An antibody Fv against a NIPSNAP family protein

The Fv covered a largely helical surface of a NIPSNAP family protein from Burkholderiales, where aliphatic side chains lay among charged ones. All structures and outcomes here were computed predictions, untested by experiment.

Target: MFVEERIYTLRPGRTGDFLKLYEEEALAIQLKHLRTMIGYYSSEFGPLNQIIHLWAFDDINRRVERRDRMMADPDWRHFVNKLLPLIEHQESRILRPAPFFRSKLAAIVQQID

Starting design: VH: QVQLQESGPGLVKPSETLSLTCTVSGFSISDYSVHWVRQAPGKGLEWLGVIYGRANTDYNTPFTSRLTISVDTSKNQFSLKLSSVTAADTAVYYCARGKAIVIAHWGQGTLVTVSS VL: EIVLTQSPDFQSVTPKEKVTITCRASQSPQIILHWYQQKPDQSPKLLIKHADKLESGIPSRFSGSGSGTDFTLTINSLEAEDAATYYCQQVMDEPYTFGQGTKLEIK

Numbering is sequential along each chain; binder residues are marked VH or VL, and the rest are the target's. Initially, VL Ile31, VL Ile32, VL Met92 and VH Ile101 covered a patch formed by Leu27, Ala28, Ile29, Leu31 and Lys32. Around it, VL Lys53 paired with Glu23, and VL Asp93 with Arg35.

The first step combined VL Ile31Trp with VL Asp93Gln and scored far below the start. The Fv could no longer be placed reliably. An indole may have been too large against Leu27 and Leu31, and glutamine lacked the charge for the Arg35 salt bridge, but the effects could not be separated.

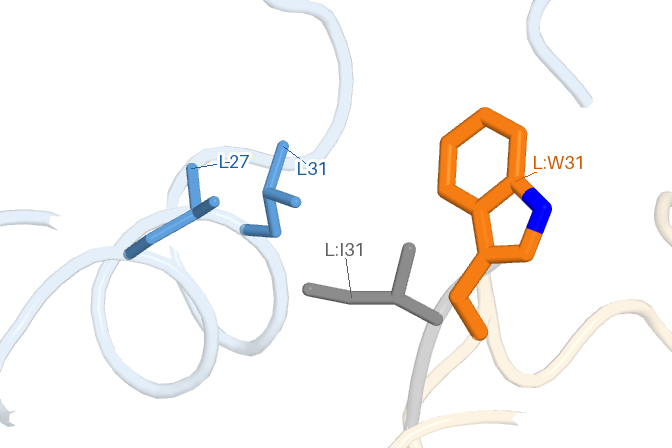
VL Ile31Trp beside Leu27 and Leu31, with the old side chain gray, the new one orange and target residues blue. Only one of the repeated predictions is pictured each time, with dashes for its possible hydrogen bonds; the text counts only contacts that most of the models share.

VL Ile31Phe with VL Met92Tyr was predicted to bind more weakly than the start. Both rings still lay against the helix, but the backbone hydrogen bonds from VL positions 91 and 92 to Lys32 disappeared, and VH Ile101 lost Ile29 and Lys32. The added bulk probably unsettled the loops.

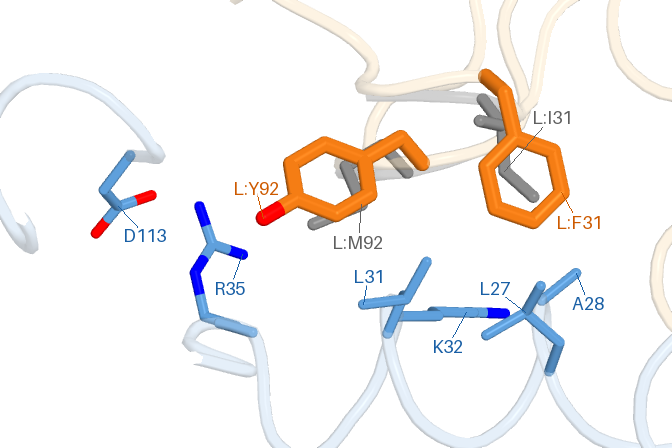
VL Met92Tyr and VL Ile31Phe, with Leu27, Leu31, Lys32 and Arg35.

VH Tyr52Glu with VL Ile32Leu brought a predicted gain and became the running best. The leucine, in CDR-L1, covered Ala28 and Lys32 as isoleucine had. In CDR-H2, the tyrosine had only grazed Lys32, and the glutamate found no stable partner. VH Ala100 settled against Asp75 and took over Ile29 from VH Ile101, so the benefit may have been indirect.

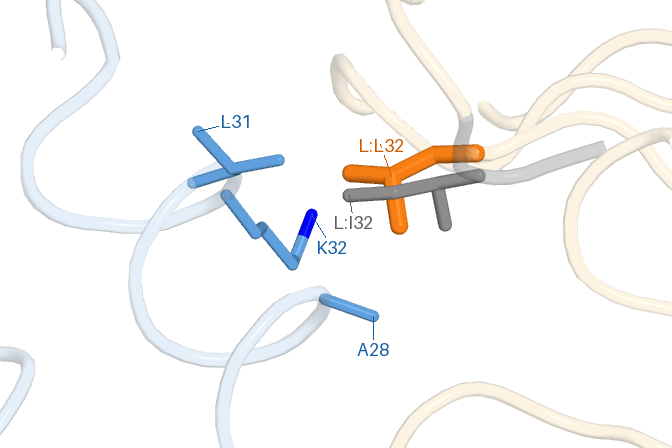
VL Ile32Leu, with Ala28, Leu31 and Lys32.

VL Met92Phe alone sharply reduced predicted binding and was dropped. This CDR-L3 methionine had rested on Lys32 and Arg35, its backbone hydrogen-bonded to Lys32; phenylalanine kept only Arg35. Since the same bond had vanished with tyrosine, a flexible side chain seemed to fit here better than a rigid ring.

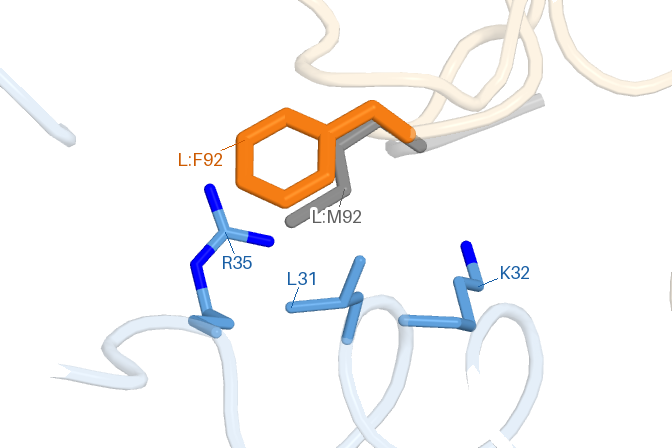
VL Met92Phe, with Leu31, Lys32 and Arg35.

VH Gly98Gln scored above the running best and was carried forward. Glycine had made no lasting contact, whereas glutamine reached from CDR-H3 to hydrogen-bond with Asp75. An amide donor suits a carboxylate, and this bond, with new packing of VH Ala100 on Glu25 and VH Ile101 on Ile29, apparently outweighed losing the salt bridge from VH Lys99 to Asp75.

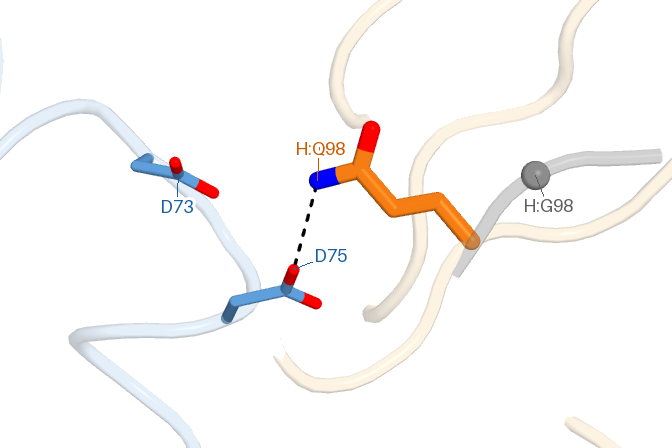
VH Gly98Gln, with Asp73 and Asp75.

VL Gln30Tyr was expected to hurt binding and was not kept. Glutamine had hydrogen-bonded to the backbone of Arg35. Tyrosine instead spread over Leu31, Arg35, Ile112 and Asp113, hydrogen-bonding to the last. Perhaps these contacts, partly with the target's C-terminal tip, were worth less than the main-chain bond.

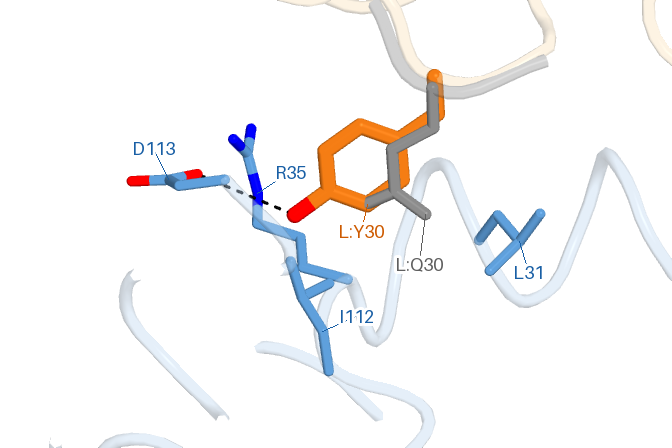
VL Gln30Tyr, with Leu31, Arg35, Ile112 and Asp113.

VH Gln98Tyr with VL Tyr96Leu left predicted binding about unchanged, so the running best stood. The glutamine's bond to Asp75 went, as did the hold of VL Tyr96 on Lys32. In possible compensation, VH Asp31 and VH Tyr32 met Pro74, and the latter hydrogen-bonded to Asp75.

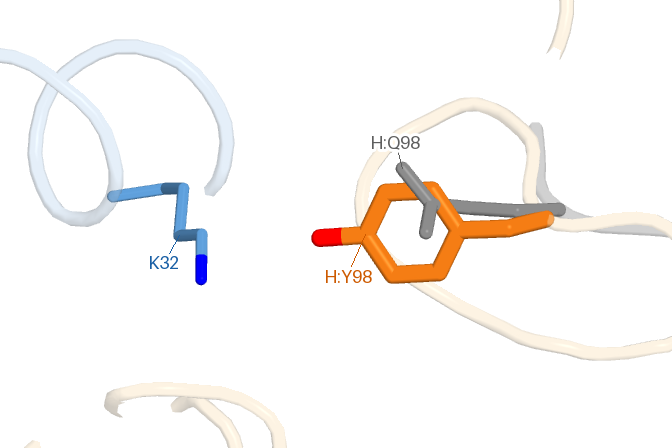
VH Gln98Tyr near Lys32, with the old binder laid onto the new pose.

Together, VH Ser33Arg, VH Ile101Leu and VL Ser28Val gave a large predicted loss and were discarded. The leucine preserved the isoleucine's contacts, the arginine only brushed Asp73 and Pro74, and VL position 28 stayed at the fringe of Ile112. The contacts did not explain this result.

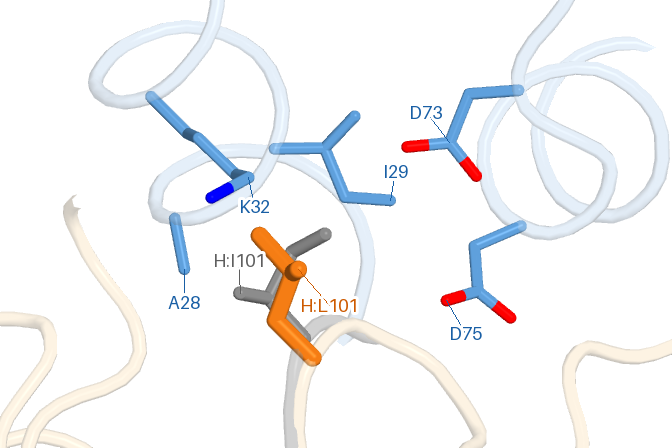
VH Ile101Leu, with Ala28, Ile29, Lys32 and Asp75.

The next step, VH Ile101Trp with VL Leu32Lys and VL Lys53His, scored far below the running best. No trustworthy pose emerged. Tryptophan could have crowded the helix at Ala28 and Ile29, lysine put a positive charge where leucine had met Lys32, and histidine would probably forfeit the Glu23 salt bridge. Any of these could have contributed.

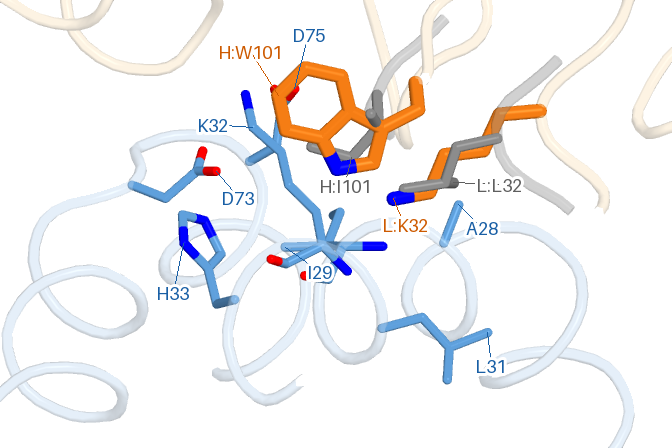
VH Ile101Trp and VL Leu32Lys, with Ala28, Ile29, Leu31 and Lys32.

With VH Asp58Tyr, VH Ala100Thr and VL Val91Ser, the Fv was predicted to bind more tightly, and all three were kept. Where aspartate had made no steady contact, VH Tyr58 lay against Arg69 and hydrogen-bonded to it, as suits a phenol beside a guanidinium. VH Thr100 retained Glu25 and Asp75, VL Ser91 retained the backbone bond to Lys32, and VL Ile31 gained Ala28. The tyrosine was the most visible change, though its share was never isolated.

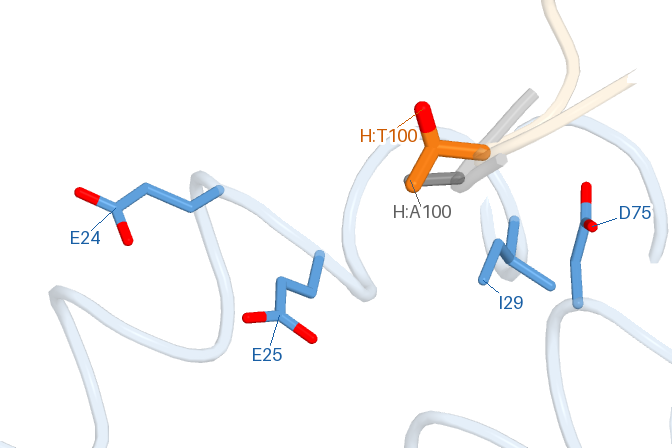
VH Ala100Thr, with Glu24, Glu25, Ile29 and Asp75.

VH Asp31Trp scored about level with the new running best and was not adopted. This CDR-H1 position kept its backbone hydrogen bond to His78, which needs no particular side chain. The indole added packing on that histidine, apparently to little effect.

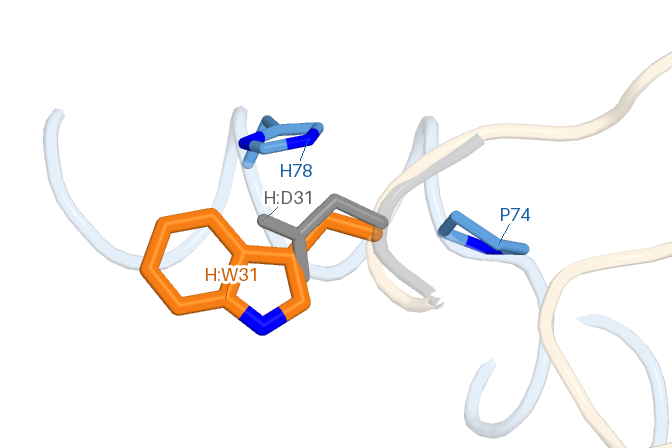
VH Asp31Trp, with Pro74 and His78.

VH Tyr32Trp with VL Tyr96Asp was expected neither to help nor to hurt, and was set aside. One aromatic ring replaced another against His78. VL Tyr96 by now only skimmed Lys32, and aspartate did likewise, forming no salt bridge despite its complementary charge.

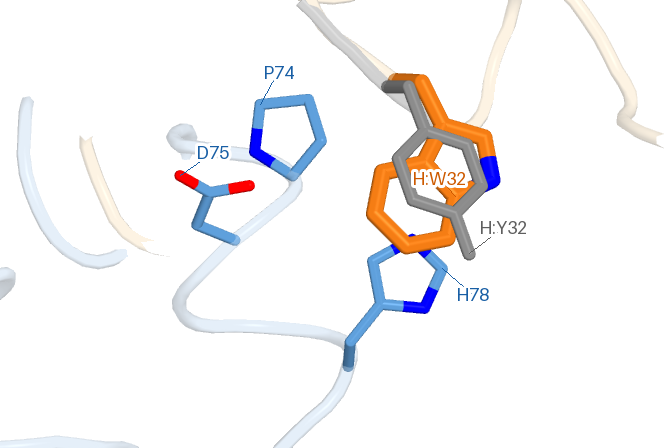
VH Tyr32Trp, with Pro74, Asp75 and His78.

Combining VH Asp31Ala, VH Gln98Leu and VL Leu32Val reduced predicted binding, and the running best stayed. Alanine met Pro74 in place of the backbone bond to His78, leucine could not reproduce the glutamine's bond to Asp75, and the shorter valine lost Lys32 and scarcely reached Ala28. VH Tyr58 also lost its hydrogen bond to Arg69, so the cost may have been shared.

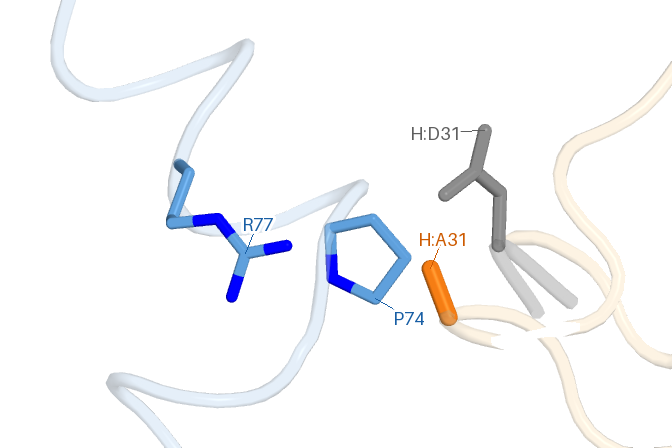
VH Asp31Ala near Pro74 and Arg77, with the old binder laid onto the new pose.

VH Arg54Pro made no appreciable difference to predicted binding and was not retained. Neither residue engaged the target steadily from this CDR-H2 position, which probably explained why so drastic a substitution was tolerated.

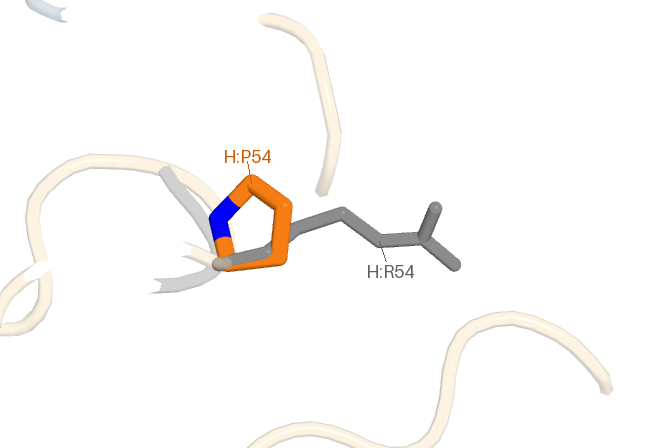
VH Arg54Pro, with no target residue near enough to draw.

VH Tyr32Arg, VH Ile101Gly and VL Tyr96Leu together scored about the same as the running best and did not replace it. Glycine gave up the packing on Ala28, Ile29 and Lys32 but kept the backbone bond to Asp75. Arginine stayed against His78 and added a salt bridge to Asp75, possibly offsetting that loss. VL position 96 remained marginal.

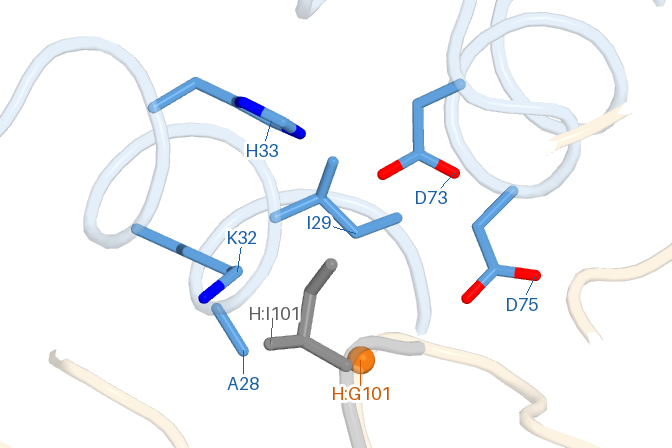
VH Ile101Gly, with Ala28, Ile29, Lys32 and Asp75.

The best design overall carried VH Tyr52Glu, VH Asp58Tyr, VH Gly98Gln, VH Ala100Thr, VL Ile32Leu and VL Val91Ser. It scored far above the start, with a confidently modelled interface.

Final design: VH: QVQLQESGPGLVKPSETLSLTCTVSGFSISDYSVHWVRQAPGKGLEWLGVIEGRANTYYNTPFTSRLTISVDTSKNQFSLKLSSVTAADTAVYYCARQKTIVIAHWGQGTLVTVSS VL: EIVLTQSPDFQSVTPKEKVTITCRASQSPQILLHWYQQKPDQSPKLLIKHADKLESGIPSRFSGSGSGTDFTLTINSLEAEDAATYYCQQSMDEPYTFGQGTKLEIK

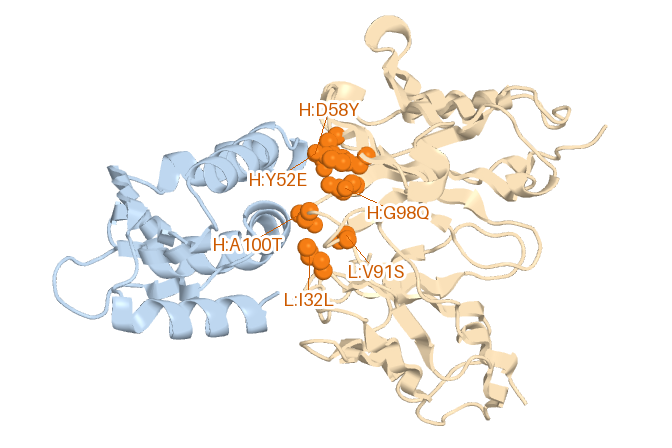
The final complex, with the target pale blue, the binder pale orange and side chains that differ from the start as orange spheres.

The predictions favored aliphatic side chains against the helix from Leu27 to Lys32: VL Ile31, VL Leu32, VL Met92 and VH Ile101, although the last was dispensable in one combination. Around them they favored polar partners: VH Gln98 and the CDR-H3 backbone for Asp75, VL Gln30 and VL Asp93 for Arg35, and VL Lys53 for Glu23. Arg69 was met by VH Tyr58 and by salt bridges from VH Glu52 and VL Glu94. VH positions 32 and 54 and VL position 96 tolerated change. The clearest things to avoid were an aromatic ring at VL 92 and tyrosine at VL 30; rings at VL 31, and a charged or shorter residue at VL 32, were also disfavored, though tried only alongside other substitutions.